An asparagine on the face of a helix sits at the middle of this binding site, with nonpolar side chains nearby and a β-strand edge alongside. The target is a TonB family protein from Rhodobacterales, possibly a single domain of it, and the binder is a nanobody. All structures and binding effects here are computed, and only experiments could confirm them.

Target sequence: SASAGRAAARYPQAVNRHLSRLRRPSARFDGAAVIAFTVGPGGGLAALGVARSSGSAEFDGLALEHLRRAVPFPDPPPGAQLSYSVTVRGR

Starting nanobody: EVQLVESGGGLVQTGDSLRLSCAASGSTSGFDAMAWFRQAPGKQRELVARVTNGGLELYADFAKVRFTISRDTAKQTVYLQMSSLRPEDTAVYYCAVDLRNPLYWGQGTQVTVSS

Modelled complex:
């Protein structure tokens, strides 16, 4: 229904806002990694991986840890998209 | 009040690329992010990509490799570069802005991908 659709459509905003509130990785690195993740029950991480490497294995590891620190994510409403990727930048 | 104008949609073939544009005007202060959503017939509107004022890019799973969101903050314009288009990408693509609460939507631009 319309109400359920509006709640589900706003979940990406909640995810994005949640991630933007976290302190960024402490790295002076001129690059970015793209990290794929899936939000699970209760806001946990059902999946986590590097979708596009930064070119630095060390920074990729920091980017993965950044996503792990985001747990718990907001609890997803019914029908919400659960799988995303996010760009994690060094600077 | 904010106004959103989408452009760049059209009819293309499988494998083609398209670049969508959306310009925001009006009362844009308090702007958190700009986004692209899409809606195919009979389906719910779903996120394609979103970018915050700080540059944090979030993508739906289906878009993470094939689509790139970018913005021109000086012009309050967001772009969606779509590549390797498939028939399942056929949808009306909507620009959206996150201005506090709620989301504000454009009128949409049709993208049709034929086989």
């Amino acid at each position: 229904s319309a109400s359920a659709g509006r709640a589900a459509a706003r979940y990406p905003q909640a995810v994005n806002r949640h991630l933007s509130r976290l302190r960024r990785p402490s790295a002076r690195f001129d690059g970015a990694a793209v990290i794929a993740f899936t939000v699970g029950p209760g806001g946990g991480l059902a999946a986590l991986g590097v979708a596009r490497s930064s070119g630095s294995a060390e920074f990729d590891g920091l980017a993965l840890e950044h996503l792990r620190r985001a747990v718990p994510f907001p609890d997803p409403p019914p029908g919400a998209q659960l799988s995303y990727s996010v760009t994690v930048r060094g600077r | 009040e904010v106004q959103l104008v989408e452009s760049g949609g059209g009819l293309v073939q499988t494998g083609d690329s398209l670049r969508l544009s959306c310009a925001a005007s009006g009362s844009t202060s308090g702007f958190d992010a700009m986004a692209w959503f899409r809606q195919a017939p009979g389906k719910q509107r779903e996120l394609v990509a979103r970018v915050t004022n700080g540059g944090l890019e979030l993508y739906a799973d289906f878009a993470k490799v094939r689509f790139t969101i970018s913005r021109d903050t000086a012009k309050q314009t967001v772009y969606l570069q779509m590549s390797s288009l498939r028939p399942e990408d056929t949808a009306v693509y909507y620009c959206a802005v996150d201005l506090r609460n709620p989301l504000y939507w454009g009128q949409g631009t049709q993208v049709t991908v034929s086989s």

Residues are numbered sequentially along each chain, without an antibody numbering scheme. Every substitution is in the binder, and each mutant is made from and compared with the baseline, the best design so far.

Does Tyr59→Asn leave the nanobody binding better or worse than the baseline?

Prediction: Worse. This CDR2 residue pairs with target Ser85 through a backbone hydrogen bond, which asparagine keeps, and binder Lys64 even gains packing against target Ala51. The contacts do not explain the decline.

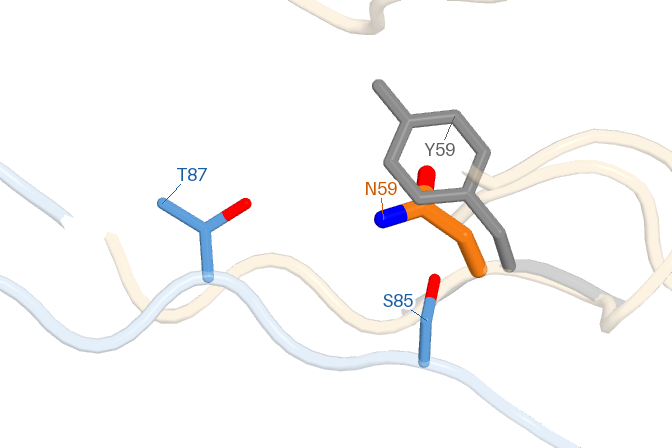
Tyr59→Asn near target Ser85 and Thr87, with the old side chain gray, the new one orange and target residues blue. In every panel, a dashed line is a polar contact in that particular model; the text follows the consensus of the predictions, so the two can differ.

Would ordering Leu56→Phe with Asp98→Thr give a better binder?

Prediction: No, a far worse one. In the baseline, CDR2's Leu56 rests against target Leu19, Ser20 and Val86, while CDR3's Asp98 hydrogen-bonds to target Gln13 and forms a salt bridge with target Arg17. The mutant has no reliable docked arrangement. Added bulk, lost charge or both could be responsible.

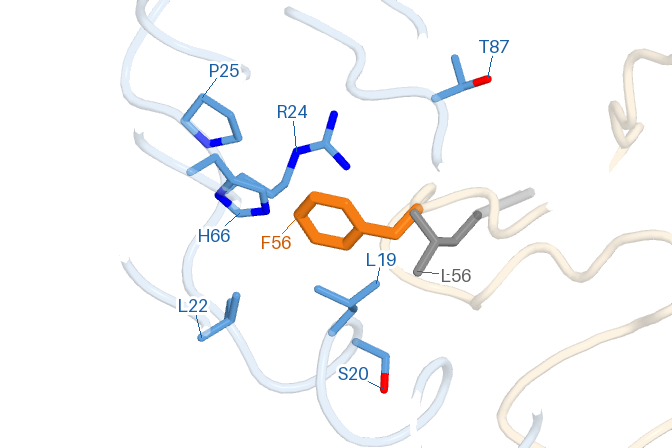
Leu56→Phe near target Leu19, Ser20 and Arg24.

Is Tyr59→Val favourable or unfavourable for binding?

Prediction: Strongly unfavourable. Valine could in principle make the same backbone bond to target Ser85, yet the complex can no longer be modelled with confidence. Since asparagine also fares poorly, the tyrosine side chain may help hold this stretch of the binder in shape.

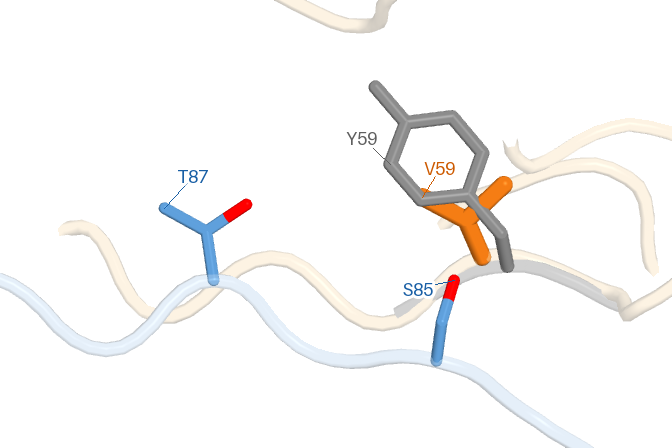
Tyr59→Val near target Ser85 and Thr87.

Does Pro102→Gln strengthen or weaken binding?

Prediction: Neither; it looks about equal. Neither side chain at this CDR3 position holds a steady contact. Elsewhere, binder Leu58, Lys64 and Asn101 gain contacts with target Val86, Ala51 and Gln13 respectively, while binder Asp98 loses its salt bridge to target Arg17.

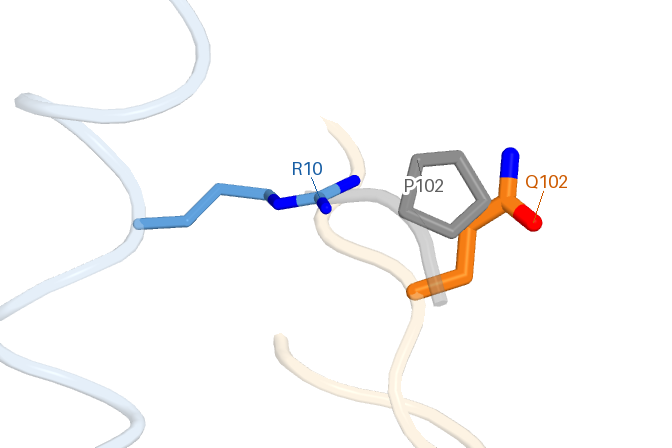
Pro102→Gln near target Arg10.

Would combining Leu58→Asn and Asp98→Leu improve on the baseline?

Prediction: No, the binder is far worse. CDR2's Leu58 nestles among target Pro12, Val15, Asn16, Phe37 and Tyr84, a mostly nonpolar patch ill suited to an amide. Leucine at 98, meanwhile, cannot reproduce aspartate's polar bonds. No credible complex emerges, and the two effects cannot be separated.

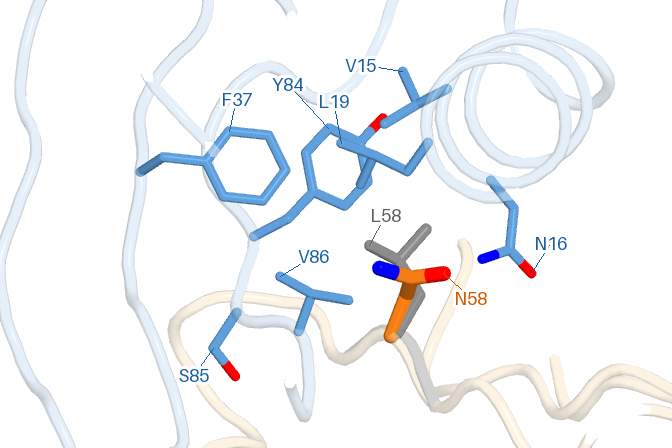
Leu58→Asn laid onto the earlier design's pose, near target Val15, Asn16, Phe37 and Tyr84.

Is Glu57→Lys favourable for binding?

Prediction: No, highly unfavourable. Glu57 in CDR2 pairs its backbone with target Thr87, also packs and hydrogen-bonds against that residue, and forms a salt bridge with target Arg89. The mutant finds no dependable placement, plausibly because lysine turns attraction to the arginine into repulsion.

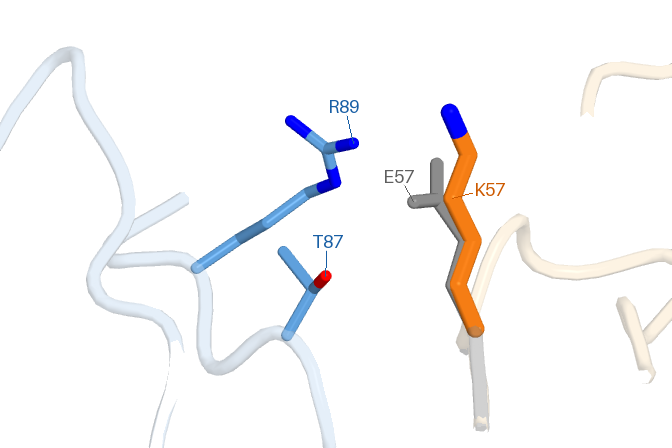
Glu57→Lys laid onto the earlier design's pose, near target Thr87 and Arg89.

With Asn101→Glu, does the nanobody hold the target more or less tightly than the baseline does?

Prediction: Neither; the two are about level. The CDR3 asparagine only grazes target Arg10, whereas glutamate forms a salt bridge with it. However, binder Asp98 loses its hydrogen bond to target Gln13, which may cancel the gain.

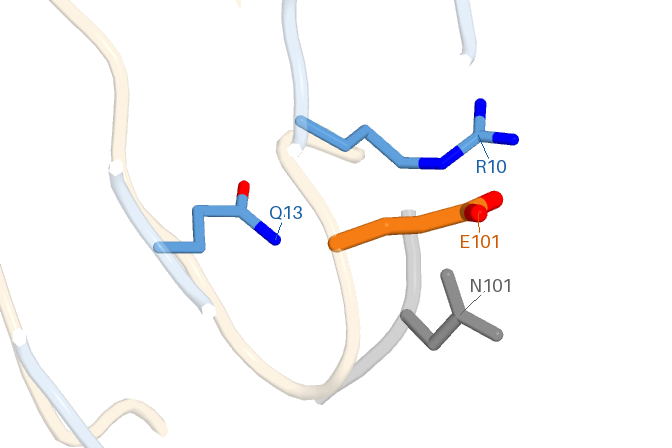
Asn101→Glu near target Arg10 and Gln13.

Would a mutant carrying Arg50→His and Leu56→Met be a better binder?

Prediction: Yes, and it becomes the baseline. In CDR2, His50 retains arginine's packing on target Gln13 and Asn16 and its hydrogen bond to Asn16, and adds a backbone-mediated bond there. Met56 gives up target Leu19, keeps Ser20 and Val86, and gains packing and a backbone hydrogen bond with Asn16. A closer fit around that asparagine may help, but neither substitution can be credited alone.

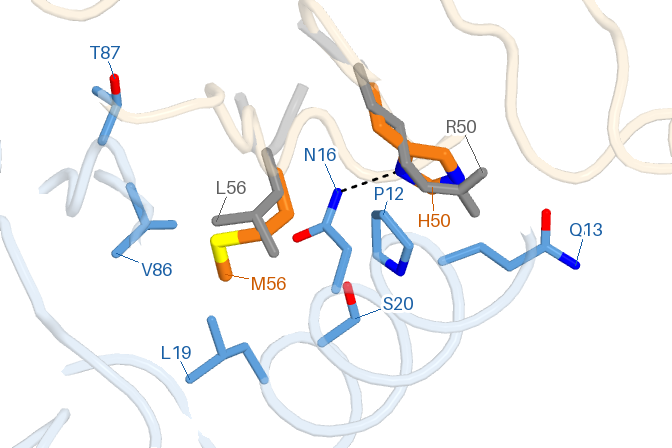
Leu56→Met and Arg50→His near target Gln13, Asn16, Ser20 and Val86.

Is Asn101→His favourable or unfavourable?

Prediction: Very unfavourable. Asn101 merely brushes target Arg10, yet the mutant yields no trustworthy complex. So slight a contact does not account for this, though a rigid ring may fit the loop less well than asparagine or glutamate.

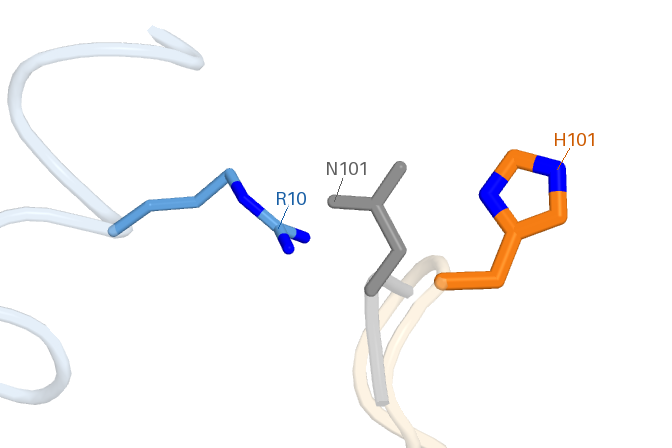
Asn101→His near target Arg10.

Does the Met56→Ile mutant bind better or worse than the baseline?

Prediction: Worse. Isoleucine keeps the backbone hydrogen bond to target Asn16 and the packing on target Ser20, but stops packing against Asn16 and Val86. Branched close to the backbone, it probably cannot span the gap from helix to strand as methionine and leucine do.

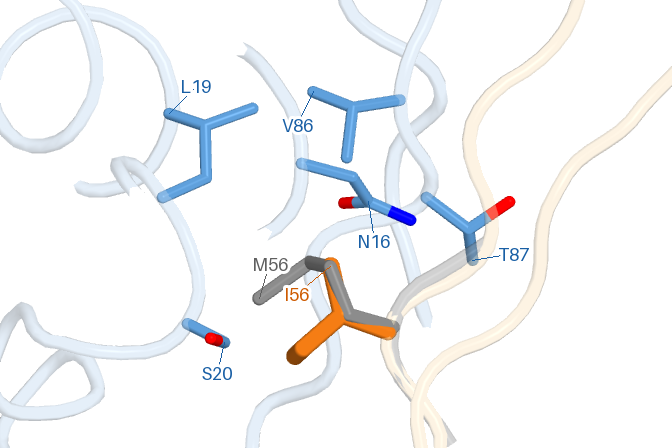
Met56→Ile near target Asn16, Ser20 and Val86.

Would ordering Leu103→Ser deliver a better binder?

Prediction: No, a much worse one. Leu103 in CDR3 lies against target Gln13, and with serine the docking becomes uncertain. The small polar side chain presumably leaves that surface uncovered and may also give the loop less support.

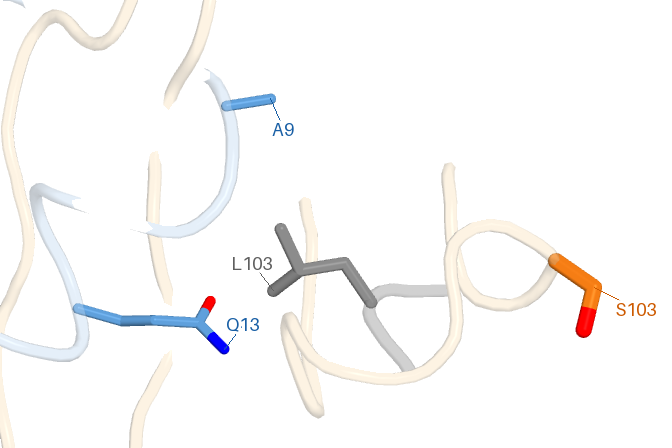
Leu103→Ser laid onto the earlier design's pose, near target Ala9 and Gln13.

Is Asp32→Trp together with Met56→Ser favourable for binding?

Prediction: No, sharply unfavourable. Tryptophan cannot make the salt bridge from CDR1's Asp32 to target Arg17, and serine is probably too short to replace methionine's packing on target Asn16, Ser20 and Val86. The mutant settles into no convincing arrangement, and either change could be the cause.

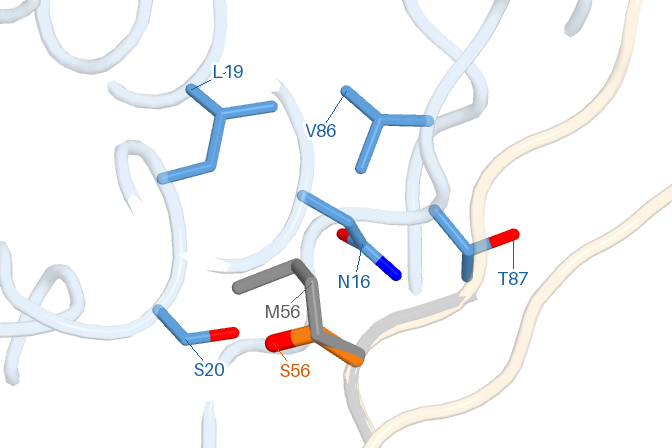
Met56→Ser laid onto the earlier design's pose, near target Asn16, Ser20 and Val86.

After Pro102→Glu, does the nanobody bind the target better or worse than the baseline?

Prediction: Better, and this mutant is the new baseline. Where proline has no lasting contact, glutamate forms a salt bridge with target Arg10, although binder Asp32 loses its own with target Arg17. Similarly sized glutamine brought no gain on an earlier baseline, which suggests that the charge matters.

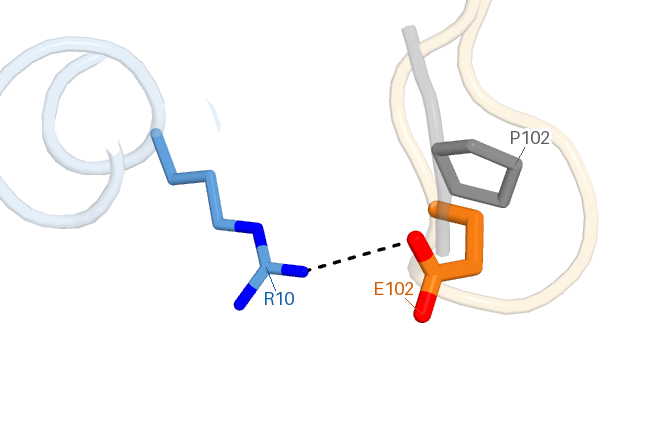
Pro102→Glu near target Arg10.

Would His50→Ser give a better binder?

Prediction: No, an equivalent one, so histidine stays. Serine keeps a hydrogen bond to target Asn16 but drops the backbone-mediated bond and the packing on target Gln13 and Asn16. Binder Met56 also stops packing on Asn16. A new backbone hydrogen bond between binder Asn101 and target Arg10 may compensate.

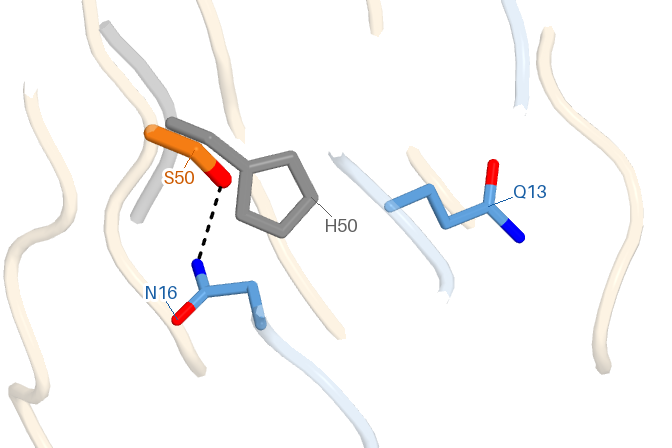
His50→Ser near target Gln13 and Asn16.

Is Leu58→Phe with Tyr59→Phe favourable or unfavourable?

Prediction: Markedly unfavourable. Phe58 keeps target Asn16 and Val86 and reaches Leu19, but loses Pro12, Val15, Phe37 and Tyr84. Phe59 preserves the backbone bond to target Ser85. Binder His50 gains target Pro12 but loses its hydrogen bonds to Asn16, from which binder Thr52 also withdraws. The ring at 58 may be too large for the patch, though a cost from the missing hydroxyl at 59 cannot be excluded.

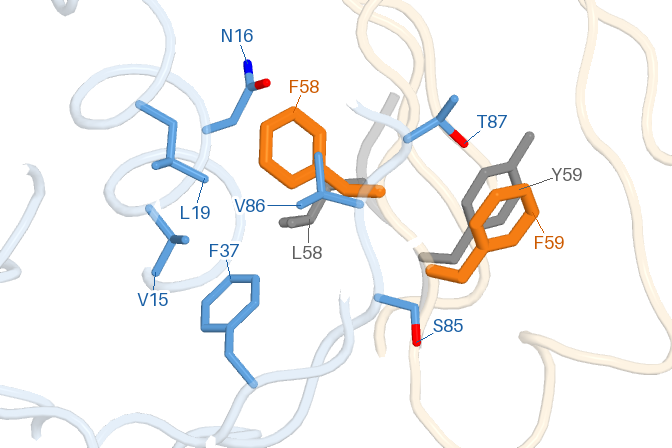
Leu58→Phe and Tyr59→Phe near target Asn16, Leu19, Ser85 and Val86.

Does His50→Tyr tighten or loosen the nanobody's hold on the target?

Prediction: It tightens it, so tyrosine joins the baseline. The new ring packs across target Pro12, Gln13 and Asn16, giving up histidine's hydrogen bonds, and binder Thr52 and Met56 lose their Asn16 contacts. The binder's framework residues Phe37, Gln44 and Arg45 now reach target Pro12, Ala8 and Gly5 respectively. Broader coverage of the helix appears to outweigh the lost bonds.

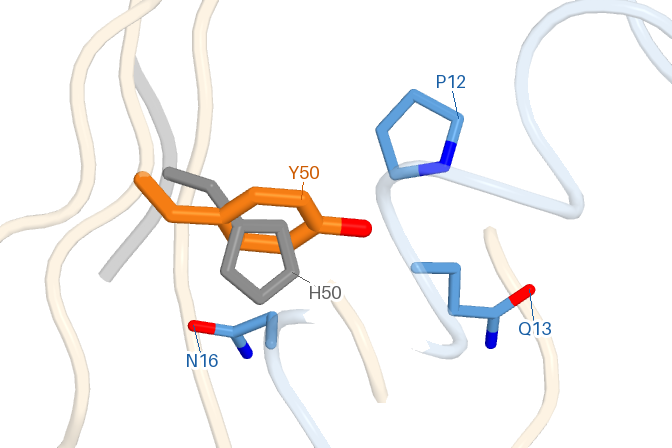
His50→Tyr near target Pro12, Gln13 and Asn16.

Would ordering Gly54→Gln with Leu58→Ile give a better binder?

Prediction: No, a far worse one. Gln54 in CDR2 loses glycine's backbone hydrogen bond to target Arg24. Ile58 still touches target Asn16, Tyr84 and Val86 but misses target Phe37. Binder Gln44 and Arg45 leave the helix, and binder Glu57 loses a backbone bond to target Thr87. A stiffer loop, altered branching or both may unseat the binder.

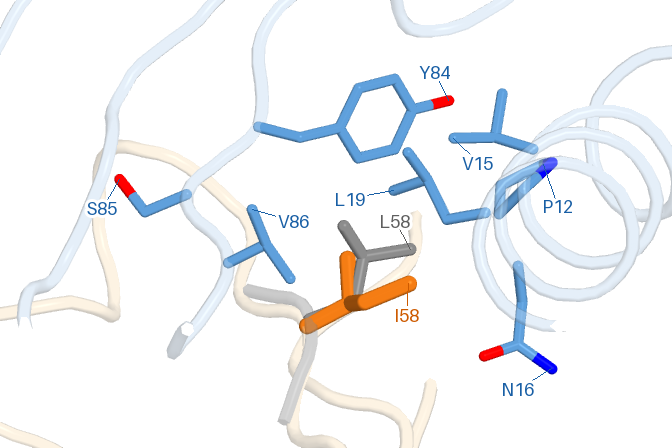
Leu58→Ile near target Asn16, Tyr84 and Val86.

The best design overall carries Arg50→Tyr, Leu56→Met and Pro102→Glu. It is predicted to bind far better than the start, with a confidently modelled interface.

Final nanobody: EVQLVESGGGLVQTGDSLRLSCAASGSTSGFDAMAWFRQAPGKQRELVAYVTNGGMELYADFAKVRFTISRDTAKQTVYLQMSSLRPEDTAVYYCAVDLRNELYWGQGTQVTVSS

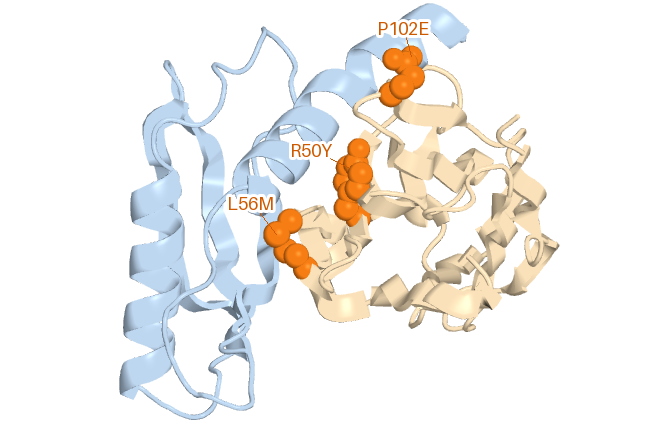
The final complex, with the target pale blue, the binder pale orange and the side chains that differ from the start as orange spheres.

The predictions favour a binder that grips both helix and strand. Along the strand, binder Glu57, Tyr59 and Asp61 pair their backbones with target Thr87, Ser85 and Ser83, with an acid preferred at 57, facing target Arg89, and tyrosine at 59. Between strand and helix, the predictions favour leucine at binder position 58 and a long, flexible nonpolar side chain at 56. Over the helix, an aromatic ring at 50 covers target Pro12, Gln13 and Asn16, and leucine at 103 rests on Gln13. Glutamate at 102 is favoured too, although its salt bridge to target Arg10 is not a steady contact in the final model.

The predictions argue against lysine at binder position 57, isoleucine at 56, asparagine or valine at 59, histidine at 101 and serine at 103. Replacements of Asp32, Gly54, Leu58 and Asp98 appear only in double mutants, all computed to be far worse, so keeping those residues is prudent even though their individual importance is unresolved.